Scientist: The target is a Streptomyces head-to-tail adaptor: MPTMEELRDRLRRRPGMEGLTDEQADDLLDEAADAVRDYCGWRVWPRETETVTVDTVGGPVAGLPTMMLHAVTAVETRPQYDHGLDAWTAVAGGWDWSEGGWLWRCGCWSDGPRRVRAEMDSGYEEPPGAVGSVLVALAARTATAPVGVSSEQAGGESVSYATSGGSEDSGVGGMLTGAERRVLDRYRLANRP

The starting minibinder is: MTNKEYFKKELEKYFEAYAKDPEKFFESKEMKYLLQLVKHFPDKISEEDKEEAKRIIREYEER

Backbone model:
Amino acid sequence: MPTMEELRDRLRRRPGMEGLTDEQADDLLDEAADAVRDYCGWRVWPRETETVTVDTVGGPVAGLPTMMLHAVTAVETRPQYDHGLDAWTAVAGGWDWSEGGWLWRCGCWSDGPRRVRAEMDSGYEEPPGAVGSVLVALAARTATAPVGVSSEQAGGESVSYATSGGSEDSGVGGMLTGAERRVLDRYRLANRP
Amino acid sequence: MTNKEYFKKELEKYFEAYAKDPEKFFESKEMKYLLQLVKHFPDKISEEDKEEAKRIIREYEER
């Protein structure tokens, strides 16, 4: 699993990237991370403990916003009315979780918005290797996306082509390619099995 | 009661419903719940209960 330092080094090994400072490399990788997380629909990395509140639809299984779940340490439910914190009731037993981000309850979850609150330990320690590769590729493309100033001001046509990459397959200027989206699909919350 | 006992109790409820009237069970929301439990929580289910659930699911999928 690549560390941030390893990702910076991999980025710097790309053509034209050798001169990036740590700060510049981090900014590019952070921007790439935002795009990856937007596509995936959840944080993916790092691993953190957090409290989440989720809607439930009735039935024995509810989804938490993660596909890498290490633990759930507390689960609470509340009635439909009043969002006051005192309305939360701990679920003492008859519940469990799975590594894929599913939460089970005997007797089923109630149906409605924000019925369940869970304290969860979630996320990969570092970006998965394939995600790390997407981060580096995307960061490198972002670094080269702006049209350069030419000594003859001949860059206008290039700018049009560079900025016309609204296509999901172009991979221009911070956009994920089709191949990169296929890599990320296994980490995408909407595709969770 | 332990989580293992809760899981077993839940599955036995589904198995009893199936045994009483399989066609009604296949049309019920409880059939969908059985599918979810086996899919997402296989490690919480005993091997005997897992095999029974698989037989029911196979029949459901083949009808």
């Amino acid at each position: 699993m690549p560390t941030m330092e390893e990702l910076r080094d991999r980025l710097r090994r790309r053509p034209g990237m050798e001169g990036l400072t740590d700060e510049q490399a981090d900014d590019l990788l952070d921007e790439a991370a935002d795009a990856v997380r937007d596509y995936c629909g959840w944080r993916v990395w790092p691993r953190e403990t957090e409290t989440v509140t989720v809607d439930t639809v009735g039935g024995p299984v509810a989804g938490l916003p993660t596909m890498m779940l290490h633990a759930v340490t507390a689960v609470e439910t509340r009635p439909q009315y009043d969002h006051g914190l005192d309305a939360w009731t701990a679920v003492a037993g008859g519940w469990d979780w799975s590594e894929g981000g599913w939460l089970w309850r005997c007797g089923c979850w109630s149906d409605g918005p924000r019925r369940v609150r869970a304290e969860m330990d979630s996320g990969y320690e570092e970006p998965p290797g394939a995600v790390g590769s997407v981060l580096v590729a995307l960061a490198a493309r972002t670094a080269t996306a702006p049209v350069g100033v030419s000594s003859e001001q001949a860059g206008g046509e290039s700018v049009s082509y560079a900025t016309s990459g609204g296509s999901e397959d172009s991979g221009v200027g911070g956009m994920l390619t089709g191949a990169e989206r296929r890599v990320l699909d296994r980490y995408r919350l909407a595709n969770r099995p | 009661m332990t989580n293992k006992e809760y899981f077993k109790k839940e599955l036995e409820k589904y198995f009893e419903a199936y045994a009483k009237d399989p066609e009604k069970f296949f049309e019920s929301k409880e059939m969908k719940y059985l599918l979810q439990l086996v899919k997402h929580f296989p490690d919480k289910i005993s091997e005997e209960d897992k095999e029974e659930a698989k037989r029911i699911i196979r029949e459901y999928e083949e009808r």

Where do they meet?

Colleague: On target strands bearing Val61, Trp102 and Trp104, and nearby loops. The binder contributes Asn3, Tyr6 and Phe7 from helix 1, Tyr33, Gln36, Leu37 and His40 from helix 3, and Phe41 and Lys44 from the following loop. All structures and effects of replacements are computed, not measured.

Scientist: After p.Tyr33Leu and p.Phe41Tyr, does predicted binding go down?

Colleague: Yes, sharply, with no reliable placement of the binder. In the parent, our running best, Tyr33 rests on target Gly59, Pro60 and Cys108, and Phe41 sits among target Val61, Trp97, Trp102 and Trp104. Losing one ring or burying a hydroxyl on the other could be responsible.

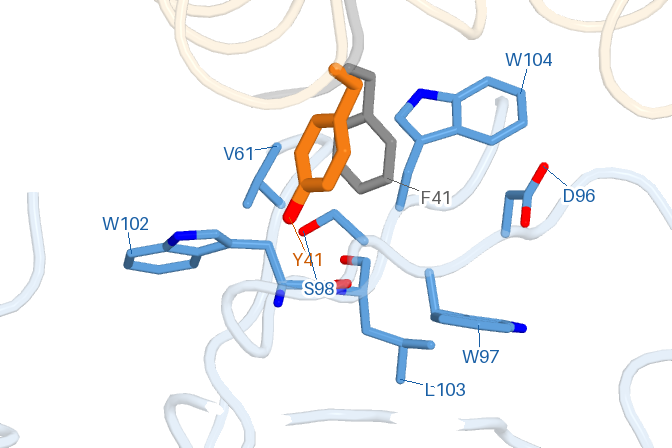
p.Phe41Tyr overlaid on the parent's pose, old side chain gray and new orange, with target residues including Trp97, Trp102 and Trp104 blue. Throughout, dashed lines are the polar contacts of just the one model drawn; a bond that most other predictions lack is treated as absent in the text.

Scientist: Will p.Tyr6Phe, p.His40Phe and p.Phe41Leu let the binder engage more strongly?

Colleague: No, far less strongly in the prediction, and its position becomes uncertain. Phenylalanine cannot reproduce His40's hydrogen bond to target Trp102, and leucine may underfill Phe41's pocket, but the effects aren't separated.

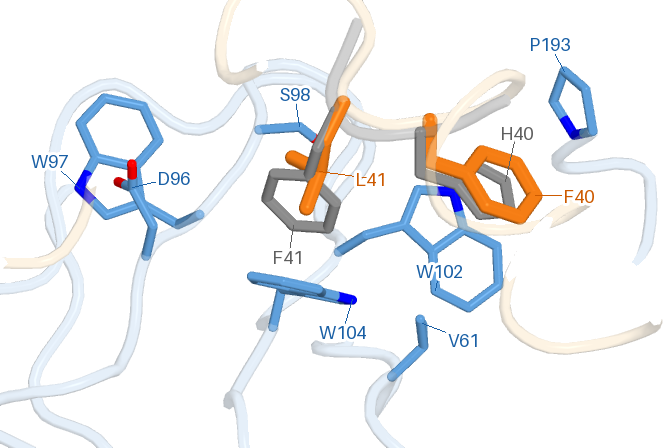
p.Phe41Leu and p.His40Phe with target Val61, Trp97, Trp102 and Trp104.

Scientist: Assume p.Glu10Lys is introduced in helix 1. Is binding predicted to drop?

Colleague: Yes, steeply, leaving no dependable pose. Glu10 only grazes the target around Trp104 and Cys106, so its contacts don't explain this. The charge reversal may matter.

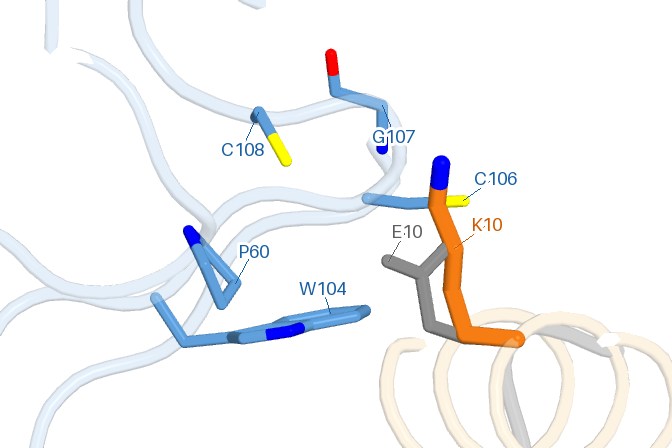
p.Glu10Lys overlaid on the parent's pose, with target Pro60, Trp104 and Cys106.

Scientist: Explain what p.Phe41Ser and p.Lys44Gly do to binding.

Colleague: They severely impair predicted binding, and no clear arrangement emerges. The loop gives up both its pocket-filling ring and Lys44's salt bridge to target Asp96. Either loss could be costly.

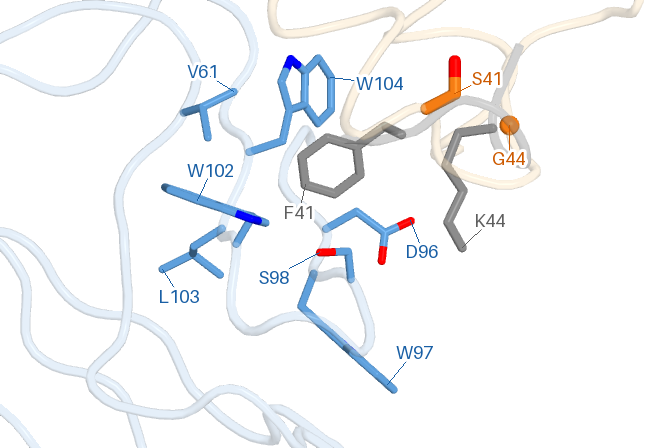
p.Phe41Ser and p.Lys44Gly overlaid on the parent's pose, with target Asp96, Trp97 and Trp104.

Scientist: Say whether p.Leu37Tyr hurts or helps.

Colleague: It hurts predicted binding. Leu37 lies against target Pro60 and Trp104, while tyrosine keeps only Trp104, perhaps being too bulky to fit between them. The starting design remains the parent.

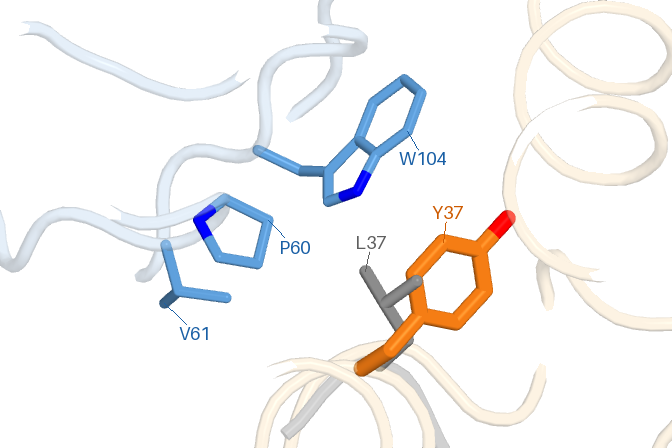
p.Leu37Tyr with target Pro60, Val61 and Trp104.

Scientist: After p.His40Tyr and p.Asp43Glu, does binding go down?

Colleague: No, it's predicted to go up, making this the parent. Tyr40 loses histidine's hydrogen bond to target Trp102 but still leans on that ring, reaches target Val61, and hydrogen-bonds to target Pro193's backbone. Its own backbone bonds to target Ser98, while binder Gln36 slips off Val61. Loop position 43 has no lasting contact either way, so Tyr40 is the likelier contributor, though it isn't tested alone.

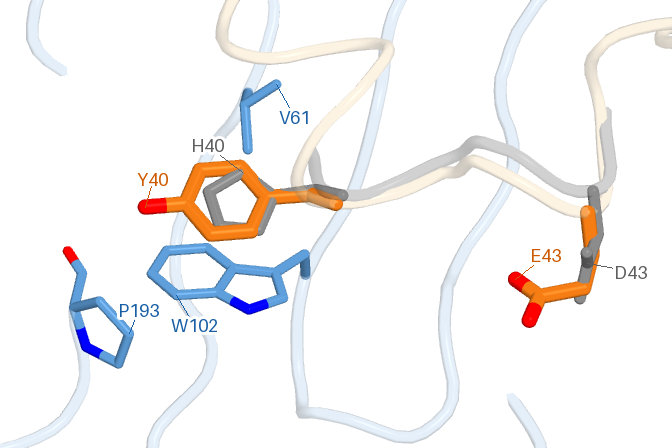
p.His40Tyr and p.Asp43Glu with target Val61, Trp102 and Pro193.

Scientist: Will p.Glu52Arg let the binder engage more strongly?

Colleague: Yes, more strongly as modelled, and it's carried forward. Neither side chain at this helix 4 position steadily touches the target, so contacts offer no explanation.

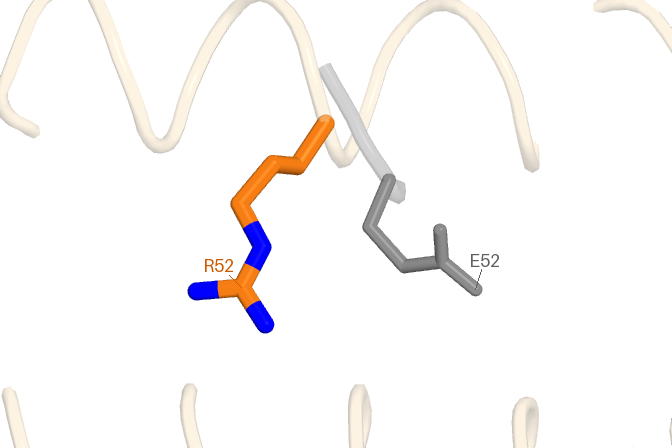
p.Glu52Arg, with no target residue close enough to draw.

Scientist: Assume p.Tyr33Asn, p.Gln36Met and p.Leu37Met are introduced. Is binding predicted to drop?

Colleague: Yes, greatly, with no trustworthy placement. In the parent, Tyr33 covers target Pro60 and Cys108, Leu37 meets target Trp104, and Gln36 hardly reaches the surface. Small, polar asparagine may be a poor substitute for the ring, though the methionines could contribute.

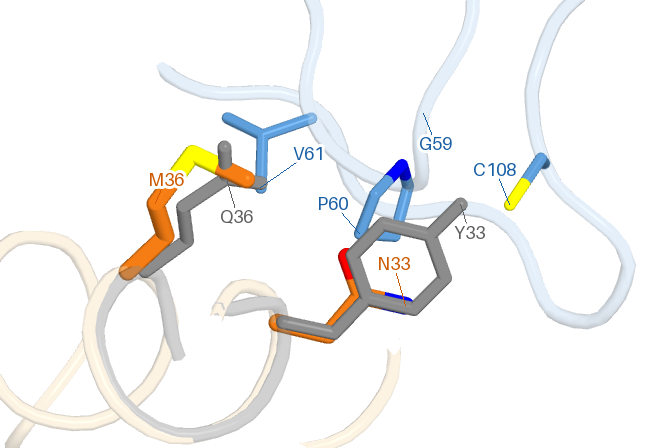
p.Tyr33Asn and p.Gln36Met overlaid on the parent's pose, with target Pro60, Val61 and Cys108.

Scientist: Explain what p.Tyr6Asn and p.Gln36Ile do.

Colleague: They badly impair computed binding, and the binder shifts. Position 6 trades target Gly93, Gly94 and Trp104 for Cys106. Ile36 gains packing against target Val61, Trp102, Trp104 and Pro193, but binder Asn3 loses its hydrogen bonds to the backbone of target Gly94 and Trp95. Added packing apparently doesn't compensate for dislodging helix 1.

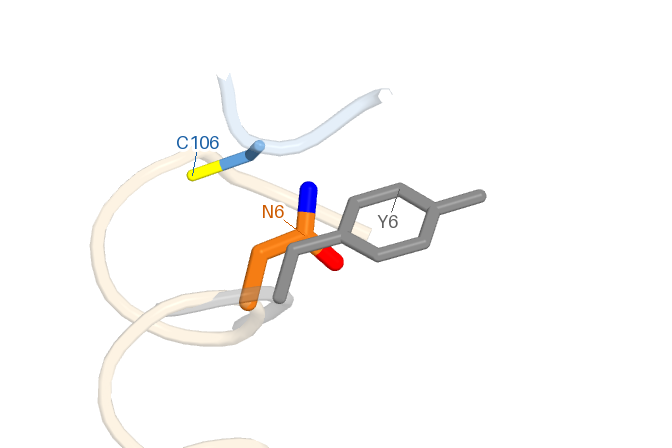
p.Tyr6Asn with target Cys106, the parent overlaid on the new pose.

Scientist: Do p.Asn3Ile and p.Tyr6Met hurt or help?

Colleague: They hurt predicted binding. Ile3 touches target Gly94, Asp96 and Trp104, but its side chain cannot make asparagine's hydrogen bonds, a plausible cost. Met6 keeps target Gly94 and Trp104 while losing Gly93. Binder Glu10 and Leu37 also come away from Trp104.

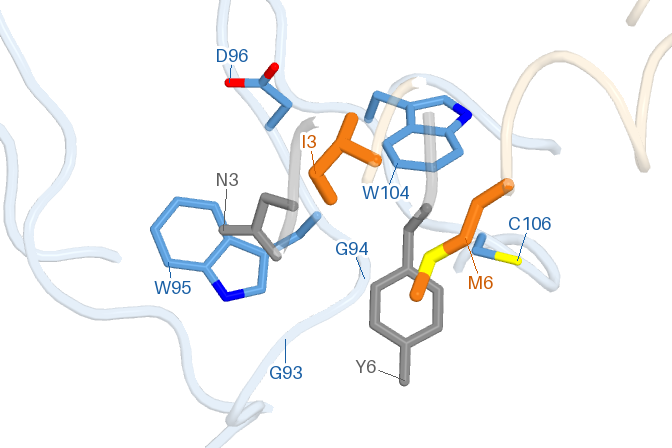
p.Asn3Ile and p.Tyr6Met with target Gly94, Trp95, Asp96 and Trp104.

Scientist: After p.Glu10Met and p.Tyr40Phe, does predicted binding go down?

Colleague: Yes, a long way. Met10 adds target Pro60 and Cys106 to glutamate's Trp104 contact. Phe40 packs as tyrosine does, but both it and binder Lys39 lack the parent's hydrogen bonds to target Pro193. The missing hydroxyl may matter, as may the missing glutamate.

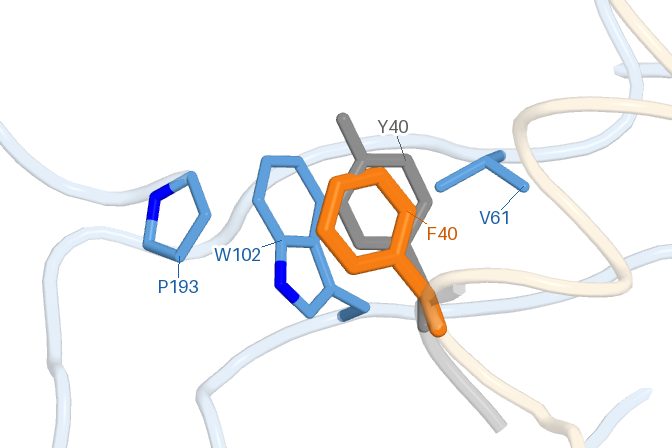
p.Tyr40Phe with target Val61, Trp102 and Pro193.

Scientist: Will p.Tyr6Gln and p.Phe41Leu make the binder engage more strongly?

Colleague: No, it's expected to engage much less strongly. Gln6 retains only target Gly94, and Leu41 no longer reaches target Trp102 or Leu103. Binder Glu43 picks up target Ser98 and Glu99, but the hydrogen bonds to target Pro193 disappear. Leucine again may underfill the pocket, though it never comes alone.

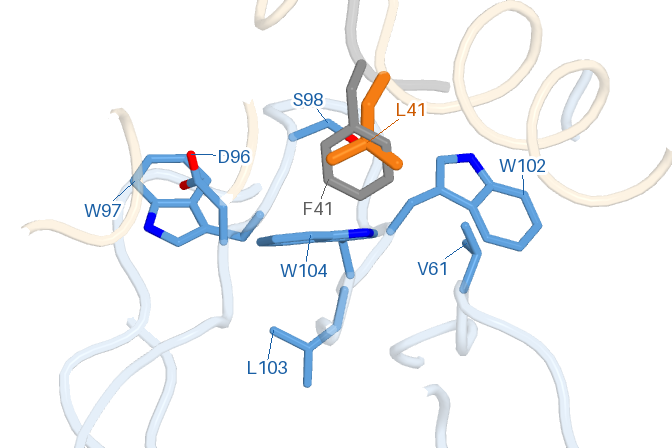
p.Phe41Leu with target Val61, Trp97, Trp102, Leu103 and Trp104.

Scientist: Assume p.Tyr6Met, p.Lys44Asn and p.Arg55Lys are introduced. Is binding predicted to drop?

Colleague: No, it's predicted to rise, giving a new parent. Met6 keeps just target Gly94, Asn44 replaces the salt bridge to target Asp96 with a hydrogen bond, and position 55 in helix 4 still has no steady contact. Binder Glu10 gains target Cys106, and Leu37 moves from target Trp104 to Pro60. No single replacement can be credited, but position 6 evidently can do without a ring here.

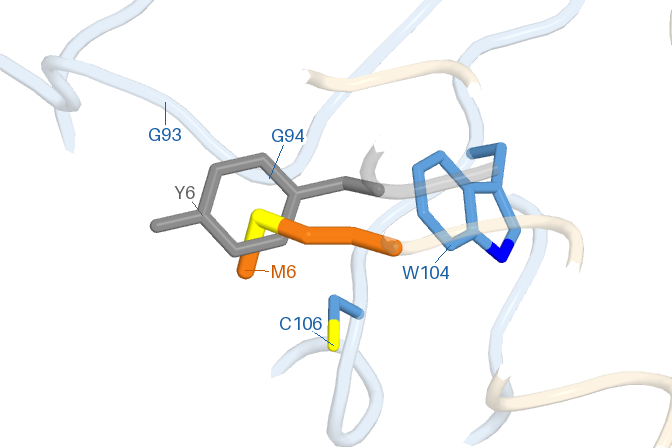
p.Tyr6Met with target Gly93, Gly94, Trp104 and Cys106.

Scientist: Explain what p.Asn3Met and p.Leu37Ile do.

Colleague: They greatly impair modelled binding, leaving the pose unresolved. Methionine cannot replace Asn3's hydrogen bonds to target Gly94 and Trp95, and isoleucine, branched nearer the backbone, may fit target Pro60 less well than leucine. This trial can't distinguish the two.

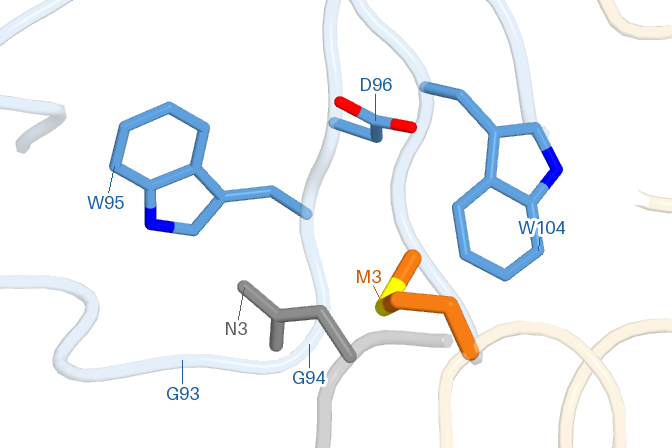
p.Asn3Met with target Gly94, Trp95 and Asp96.

Scientist: Say whether p.Met6Asp and p.Lys39Ser hurt or help.

Colleague: They hurt predicted binding badly. Position 6 moves from target Gly94 to Cys106, Ser39 in helix 3 loses lysine's contact with target Pro193, and binder Glu10 leaves target Trp104 and Cys106. Aspartate might repel Glu10 a helical turn away, though shortening position 39 could also count.

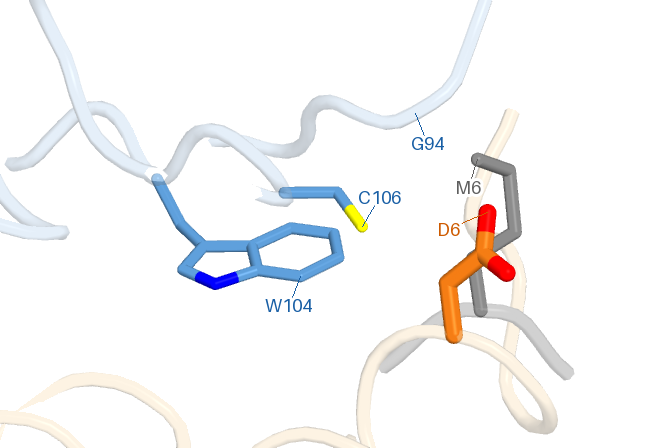
p.Met6Asp with target Gly94, Trp104 and Cys106.

Scientist: Which design ranks highest overall?

Colleague: The one carrying p.Tyr6Met, p.His40Tyr, p.Asp43Glu, p.Lys44Asn, p.Glu52Arg and p.Arg55Lys. It ranks far above the start, with a confidently predicted interface. Its sequence is: MTNKEMFKKELEKYFEAYAKDPEKFFESKEMKYLLQLVKYFPENISEEDKERAKKIIREYEER

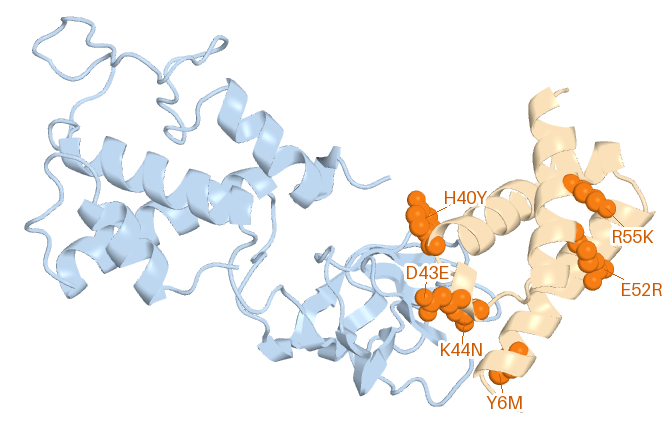
The final complex, target pale blue and binder pale orange, with side chains that differ from the start as orange spheres.

Scientist: What does this target want from a binder?

Colleague: The predictions favor an aromatic center: Phe41 among the target's tryptophans, Tyr40 hydrogen-bonding to target Pro193, and Tyr33 with Leu37 over target Pro60. Around it, they favor Asn3 against the target backbone, Phe7 and Glu10 on target Trp104, Met6 by target Gly94, Lys39 by target Pro193, and a polar partner such as Asn44 for target Asp96. Away from the interface, arginine is preferred to glutamate at 52.

Single replacements argue against lysine at binder position 10 and tyrosine at 37. Combined ones suggest, less certainly, avoiding nonpolar side chains at 3, asparagine, glutamine or aspartate at 6, smaller residues at 33, phenylalanine at 40, and leucine, serine or tyrosine at 41.